Reshaping a minibinder against a Phyllobacterium acetyltransferase

The target is a GNAT acetyltransferase domain-containing protein from Phyllobacterium: MDADITIRRARDISDFEVAREFVSALGAWDTDINSGAGMPFHEVVAAYFGASPQDLMAKFSEDGADFFIAHIGGEAVGCVGCTDEGDGVGEVHKLYVKPQLRGKRVGLALMTTVMNAMREQGATTARLVTATYMNEAIALYRGLGFEECEPFDPVPDRITMFMQCSLVR

The starting design is a 72-residue minibinder: SVQDMTPEEIAVKKKAALAELNGYVDAIYAKKMAATSSKKKIAALEKEKKALKKKVKISLDLYVPMLKKDIN

Here is the predicted structure of the unmutated complex.
Amino acid sequence: MDADITIRRARDISDFEVAREFVSALGAWDTDINSGAGMPFHEVVAAYFGASPQDLMAKFSEDGADFFIAHIGGEAVGCVGCTDEGDGVGEVHKLYVKPQLRGKRVGLALMTTVMNAMREQGATTARLVTATYMNEAIALYRGLGFEECEPFDPVPDRITMFMQCSLVR
Amino acid sequence: SVQDMTPEEIAVKKKAALAELNGYVDAIYAKKMAATSSKKKIAALEKEKKALKKKVKISLDLYVPMLKKDIN
Repeated sequence: MDADITIRRARDISDFEVAREFVSALGAWDTDINSGAGMPFHEVVAAYFGASPQDLMAKFSEDGADFFIAHIGGEAVGCVGCTDEGDGVGEVHKLYVKPQLRGKRVGLALMTTVMNAMREQGATTARLVTATYMNEAIALYRGLGFEECEPFDPVPDRITMFMQCSLVR
Repeated sequence: SVQDMTPEEIAVKKKAALAELNGYVDAIYAKKMAATSSKKKIAALEKEKKALKKKVKISLDLYVPMLKKDIN
């Protein structure tokens, strides 16, 4: 039986406590430093540089911003947010899906939800930043109509990729 | 959050985070070195410790800008 994905808007500080945990996990793709060594690299980095639940709540409670958390069977499994960048442009932030649930349409459900929220707020273009090696994410974005675009922020390295799509049907 | 930090604040916090991470590396290798009396094994463990500290610094230098970019 396929599990039902429920996506809810984050509103309370407890929602953003969950969001903080997912945002902290975004940088966890390199586990070599932690492997067998007992070193809590990502926990230390999050303690010094991570956004607090209060910071996330403040950012994603601004006008034109939203944040969503996906659940399966009452368990939070992923998140995504958006901001209003002006001139009809919305930006996607913090797309995260638990590794064991990738390829199970959670990412598609989250992206569909956030793009609809941006449309309802009047956005005509969605944009995002990703990395050239994130092949499953790039395939998801292309399937939603995203294509690579010119940088809209300073480019820190060659692996940074900027994408945009029309929100107009 | 890193998005709201000045370059000076980031540098101070990177130094503190590196010191804490290096403390974990030191503790891990102190335990390994205490488990042997072999001078050759201890010398090899010192080289491994130094290599891990270099990897930690490189990883920290990569991840802090990525966190800042992701907040935008």

The binder's two helices lie against a largely hydrophobic patch formed by the target's Met39, Phe41, Val44, Tyr48 and Phe49, and its tail reaches target Lys94. All structures and effects on binding here are a prediction model's best guesses, not measurements. Each mutant is made from the best binder so far, called the template.

When p.Lys14Glu and p.Pro65Trp are introduced, the predicted complex is tighter, and this mutant becomes the template. Pro65, in the binder's second helix, has no steady partner, whereas tryptophan rests against target Ala131 and Ile159 and hydrogen-bonds to Asp157. Position 14, in the first helix, loosens its contact with target Phe49. The new ring is the likelier cause, although neither replacement is tested alone.

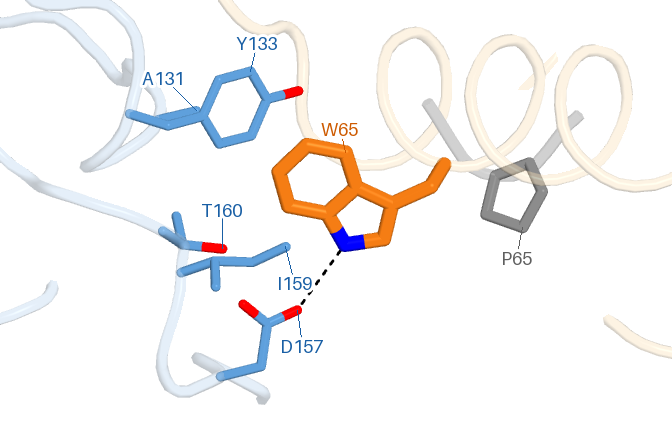
The p.Pro65Trp replacement, old side chain in gray and new in orange, with target Ala131, Asp157 and Ile159 in blue. Dashes in these pictures mark polar contacts in a single prediction; the text follows the consensus of the predictions, so the two can differ.

According to the structural model, p.Ala16Leu with p.Val64Gln greatly decreases binding. Both positions keep their target partners, Tyr48 and Phe49 respectively, but binder Lys13 loses a hydrogen bond to the Tyr48 backbone. A polar amide may suit the Phe49 ring less well than valine does.

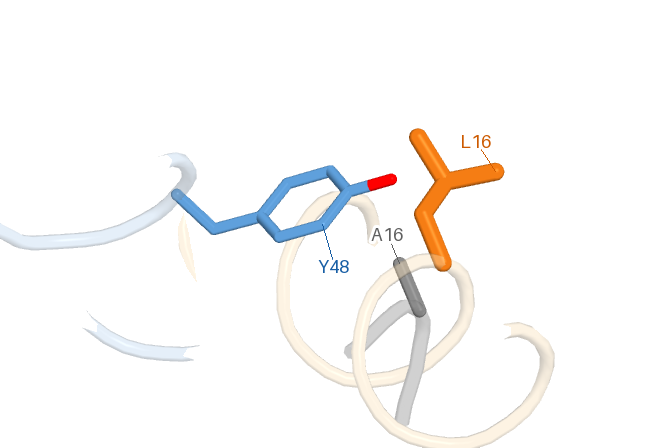
The p.Ala16Leu replacement beside target Tyr48.

Introduce p.Gln3Glu and p.Tyr24Ala and what you get is an improvement in predicted binding, so both are kept. Position 3, previously unengaged in the binder's opening loop, forms salt bridges with target Lys59 and Lys94. In the first helix, alanine gives up the tyrosine's contacts with target Met39 and Val44 but retains Pro40. The charge pairing may outweigh that lost packing.

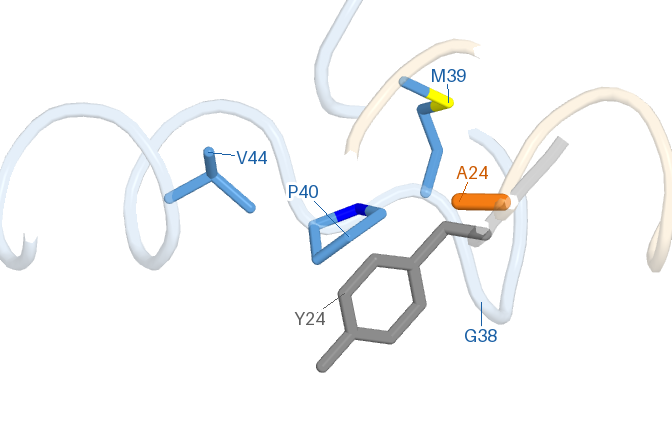
The p.Tyr24Ala replacement with target Met39, Pro40 and Val44.

In the mutant carrying p.Leu21Val and p.Leu60Tyr, modelled recognition of the target is far poorer than in the template. Tyrosine presses on target Phe41, Val45 and Phe49, which leucine only grazes, while the shorter valine loses target Met39 and Pro40. Nearby first-helix residues also change partners, suggesting a disturbed fit across the hydrophobic patch.

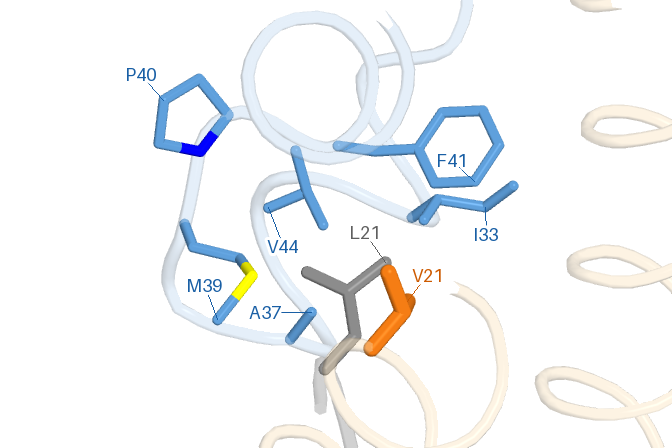
The p.Leu21Val replacement with target Met39, Pro40, Phe41 and Val44.

Combining p.Ser1Ala with p.Leu21Met seems to diminish predicted affinity. The binder's first residue lets go of target Ala51, and methionine keeps target Pro40, Phe41 and Val44 but misses Met39. Either loss could matter.

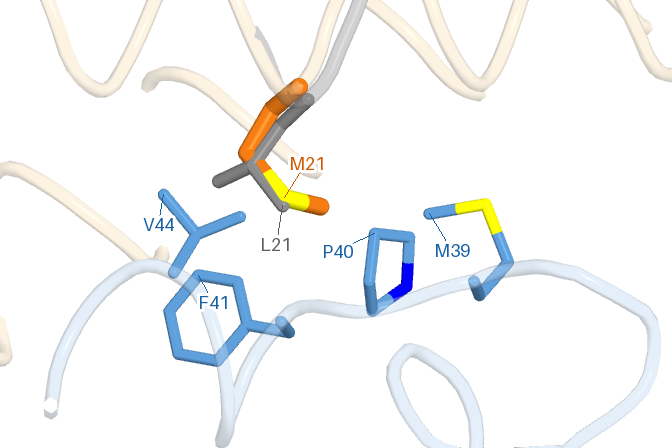
The p.Leu21Met replacement with target Met39, Pro40, Phe41 and Val44.

For the mutant with p.Lys55Tyr and p.Val56Trp, binding is expected to deteriorate. These second-helix positions go from glancing contact to firm packing, tyrosine on target Ile33 and tryptophan on target Met39, Pro40 and Phe41, with a hydrogen bond to Asn34. However, binder Ala24 and Val25 lose their hold on that same stretch, so the added bulk may crowd out the first helix.

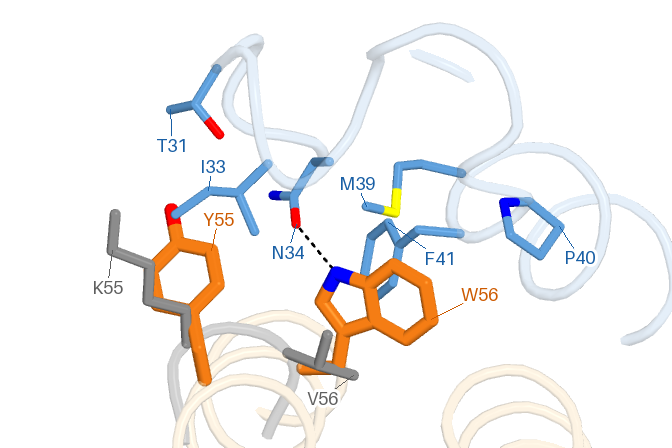
The p.Val56Trp and p.Lys55Tyr replacements with target Ile33, Asn34, Met39 and Phe41.

When p.Leu52Lys and p.Leu62Met are introduced, the modelled complex is about as tight as before, and the template stands. Lysine settles against target Ile33 and Met39, where leucine only brushes Ile33. Position 62 trades packing on target Trp29 for a faint contact with Tyr133. Gain and loss may cancel.

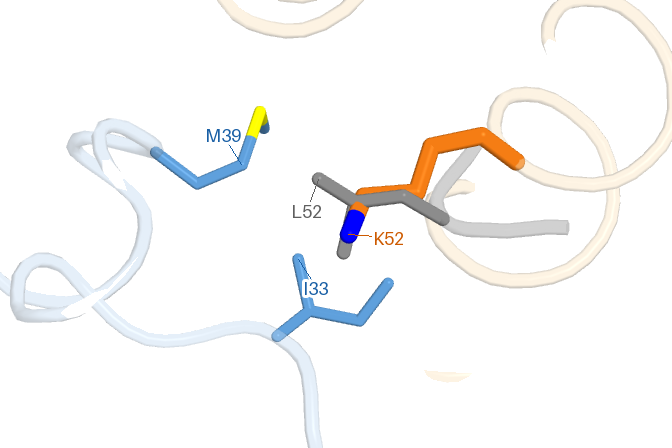
The p.Leu52Lys replacement with target Ile33 and Met39.

According to the structural model, p.Leu60Thr with p.Asn72Asp sharply decreases binding. The binder's terminal Asn72 hydrogen-bonds to the backbone of target Val92, Lys94, Leu95 and Val129. Aspartate, whose side chain cannot donate such bonds, loses this network and sits near the similarly charged target Asp153 as the binder shifts position. That is a plausible cause, though threonine also sheds light contacts with target Val45 and Phe49.

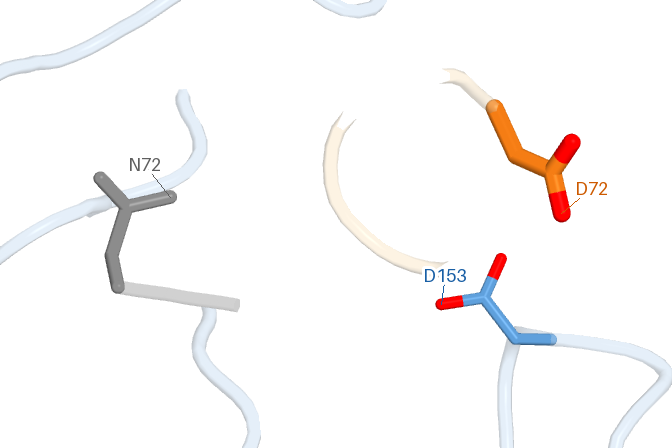
The p.Asn72Asp replacement near target Asp153, with the old binder laid onto the new pose.

Introduce p.Tyr63Met and p.Leu67Trp and computed binding improves, giving a new template. Where leucine meets only target Phe49, tryptophan also covers Ser24, Val45 and Ala46 and hydrogen-bonds to the Leu26 backbone. Methionine surrenders the tyrosine's hydrogen bond to target Ser24 but fits against Gly27, Thr31, Phe41 and Val45. The two positions are a helical turn apart, so the flexible methionine may make room for the larger ring.

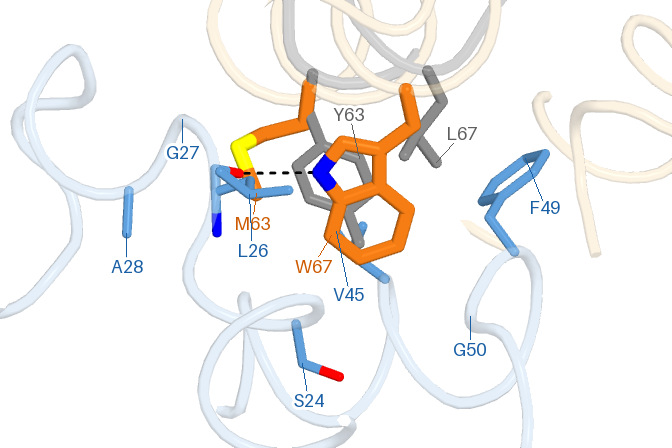
The p.Tyr63Met and p.Leu67Trp replacements with target Ser24, Leu26, Val45 and Phe49.

In the mutant carrying p.Ile28Tyr and p.Trp65Phe, predicted recognition is much poorer than in the template. Phenylalanine lacks tryptophan's ring NH, loses the hydrogen bond to target Asp157 and holds only Ile159. Position 28 leaves target Gly38 and Met39 for Ala37 and a hydrogen bond to the Gly36 backbone. Both changes could contribute.

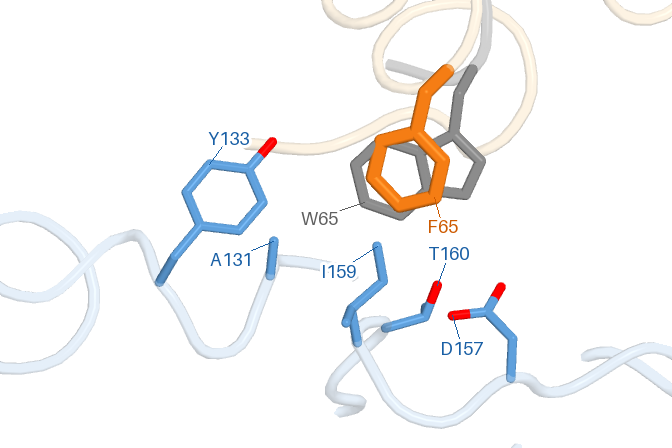
The p.Trp65Phe replacement with target Ala131, Asp157, Ile159 and Thr160.

Pairing p.Glu20Met with p.Asp70Asn seems to diminish computed affinity greatly. Methionine still touches target Val44 but loses glutamate's hydrogen bond to Tyr48. In the binder's tail, neutral asparagine forfeits the salt bridge to target Lys94 and the hydrogen bond to His93. Any relief from repulsion by target Glu91 apparently fails to compensate.

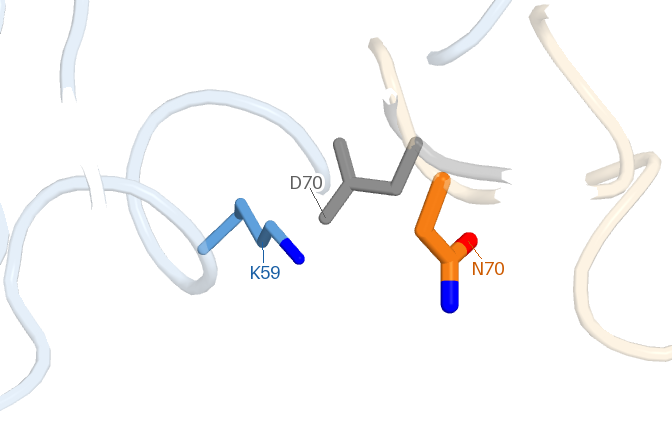
The p.Asp70Asn replacement with target Lys59, the old binder laid onto the new pose.

For the mutant with p.Glu20Arg and p.Asp70Tyr, binding is expected to deteriorate severely. Tyrosine keeps a hydrogen bond to target His93 and lies against Lys94, but cannot pair with its charge. Position 20 again loses its bond to target Tyr48, and the binder moves on the target. Packing seems a poor substitute for these polar links.

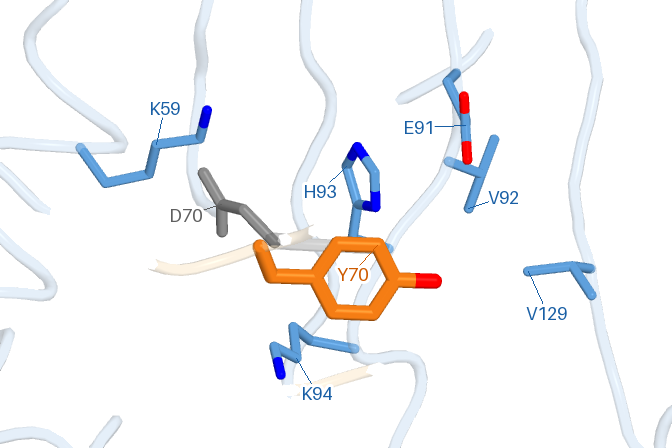
The p.Asp70Tyr replacement with target Glu91, His93 and Lys94, the old binder laid onto the new pose.

When p.Glu14Arg and p.Val64Arg are introduced, the predicted complex is far weaker. Their contacts with target Phe49 hardly change and so explain little. Elsewhere, binder Glu3 loses its salt bridge to target Lys94, and binder Ser59 and Met63 leave target Thr31, perhaps because the long, charged side chains unsettle the fit.

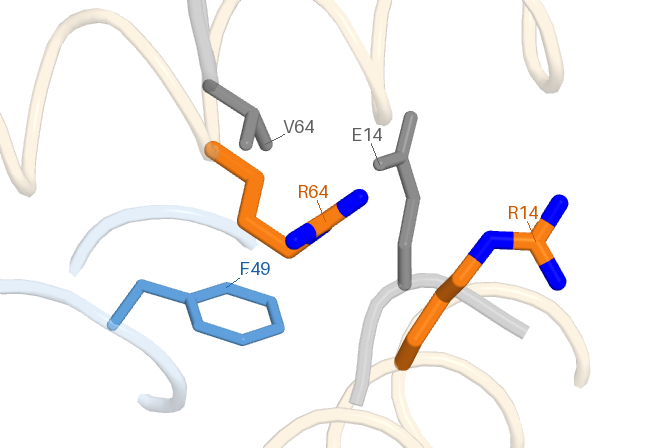
The p.Val64Arg and p.Glu14Arg replacements with target Phe49.

According to the structural model, p.Leu52Met with p.Trp67Phe decreases binding. Position 52 still only skims target Ile33. Phenylalanine keeps target Val45 and Phe49 but loses Ser24, Ala46 and the hydrogen bond to Leu26, making the smaller ring the likelier cause.

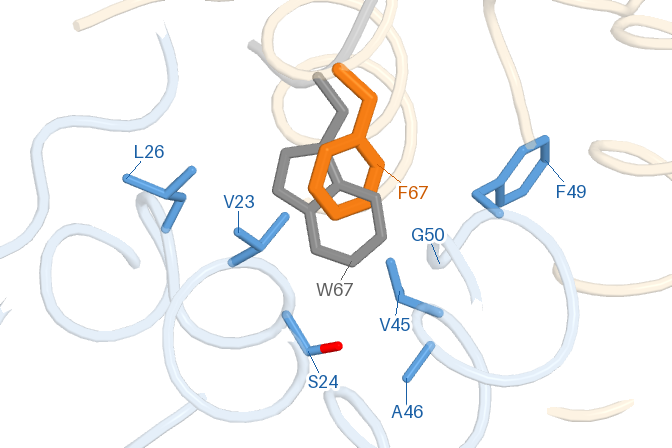
The p.Trp67Phe replacement with target Ser24, Leu26, Val45, Ala46 and Phe49.

Introduce p.Leu21Met and p.Lys55Arg and what you get is a steep decline in predicted binding. Methionine keeps leucine's partners this time. In this template, binder Lys55 forms a salt bridge with target Asp32, which arginine loses despite carrying the same charge. Binder Glu3 also parts from target Lys94, so lost charge pairing may contribute.

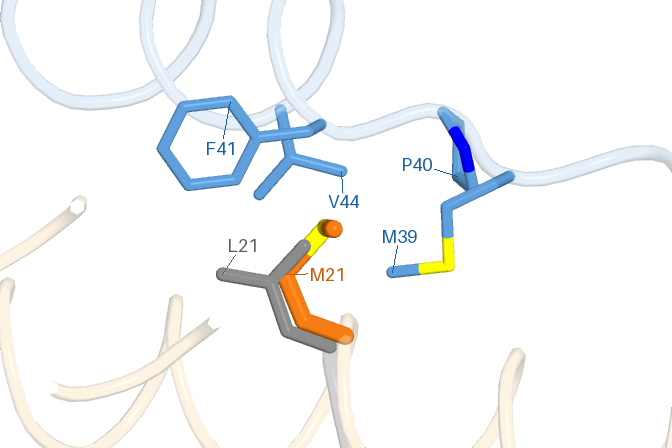
The p.Leu21Met replacement among target Met39, Pro40, Phe41 and Val44.

In the mutant carrying p.Glu20Ala and p.Val56Ile, computed recognition is far poorer than in the template. The model cannot place this binder reliably, so its contacts are unknown. Alanine cannot reproduce glutamate's hydrogen bond to target Tyr48, and isoleucine adds bulk where valine meets target Met39, but either explanation is conjecture.

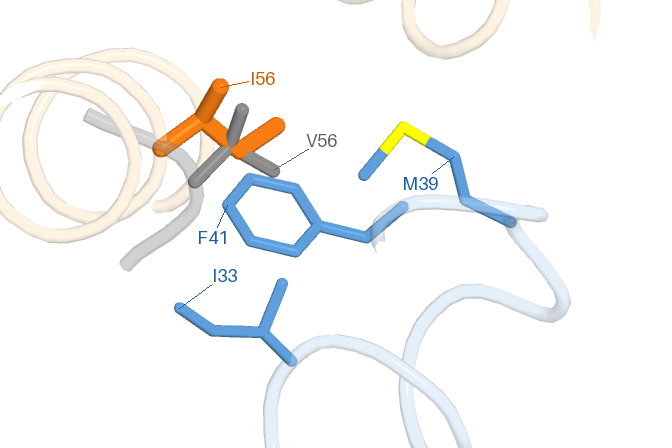
The p.Val56Ile replacement with target Ile33, Met39 and Phe41.

The best design carries p.Gln3Glu, p.Lys14Glu, p.Tyr24Ala, p.Tyr63Met, p.Pro65Trp and p.Leu67Trp. Its interface is modelled with confidence, and it is predicted to bind far better than the starting design.

Its sequence is: SVEDMTPEEIAVKEKAALAELNGAVDAIYAKKMAATSSKKKIAALEKEKKALKKKVKISLDLMVWMWKKDIN

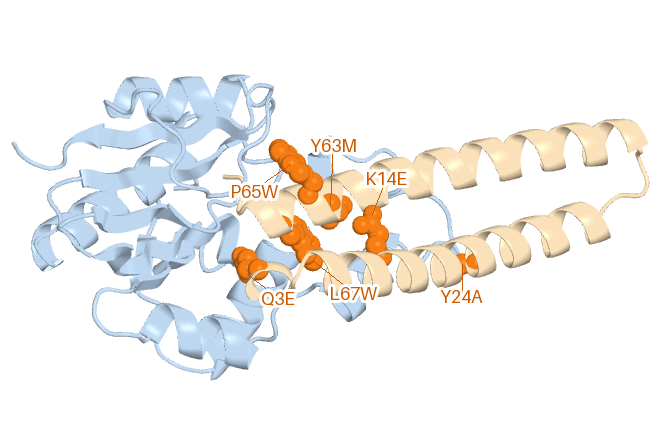
The whole final complex, target in pale blue and binder in pale orange, with side chains that differ from the start as orange spheres.

So what does this target want from a binder? Every replacement is tested with a partner, so lessons about single positions are inferences. The predictions favor moderately sized hydrophobic side chains against the target patch from Met39 to Phe49, supplied by binder Leu21, Ile28, Val56, Met63 and Val64, with alanine sufficient at 24. They favor tryptophan at binder positions 65 and 67, where it combines broad packing with hydrogen bonds to target Asp157 and Leu26, respectively.

Around that core, the predictions favor specific polar links: binder Glu3 and Asp70 to target Lys94, binder Glu20 to target Tyr48, binder Lys55 to target Asp32, and binder Asn72 to the backbone in and beside the target's strands. They argue against polar or charged side chains at binder position 64, extra bulk at 56, exchanging the leucines at 21 and 60, smaller rings at 65 and 67, removing the acids at 20 and 70, and adding one at 72.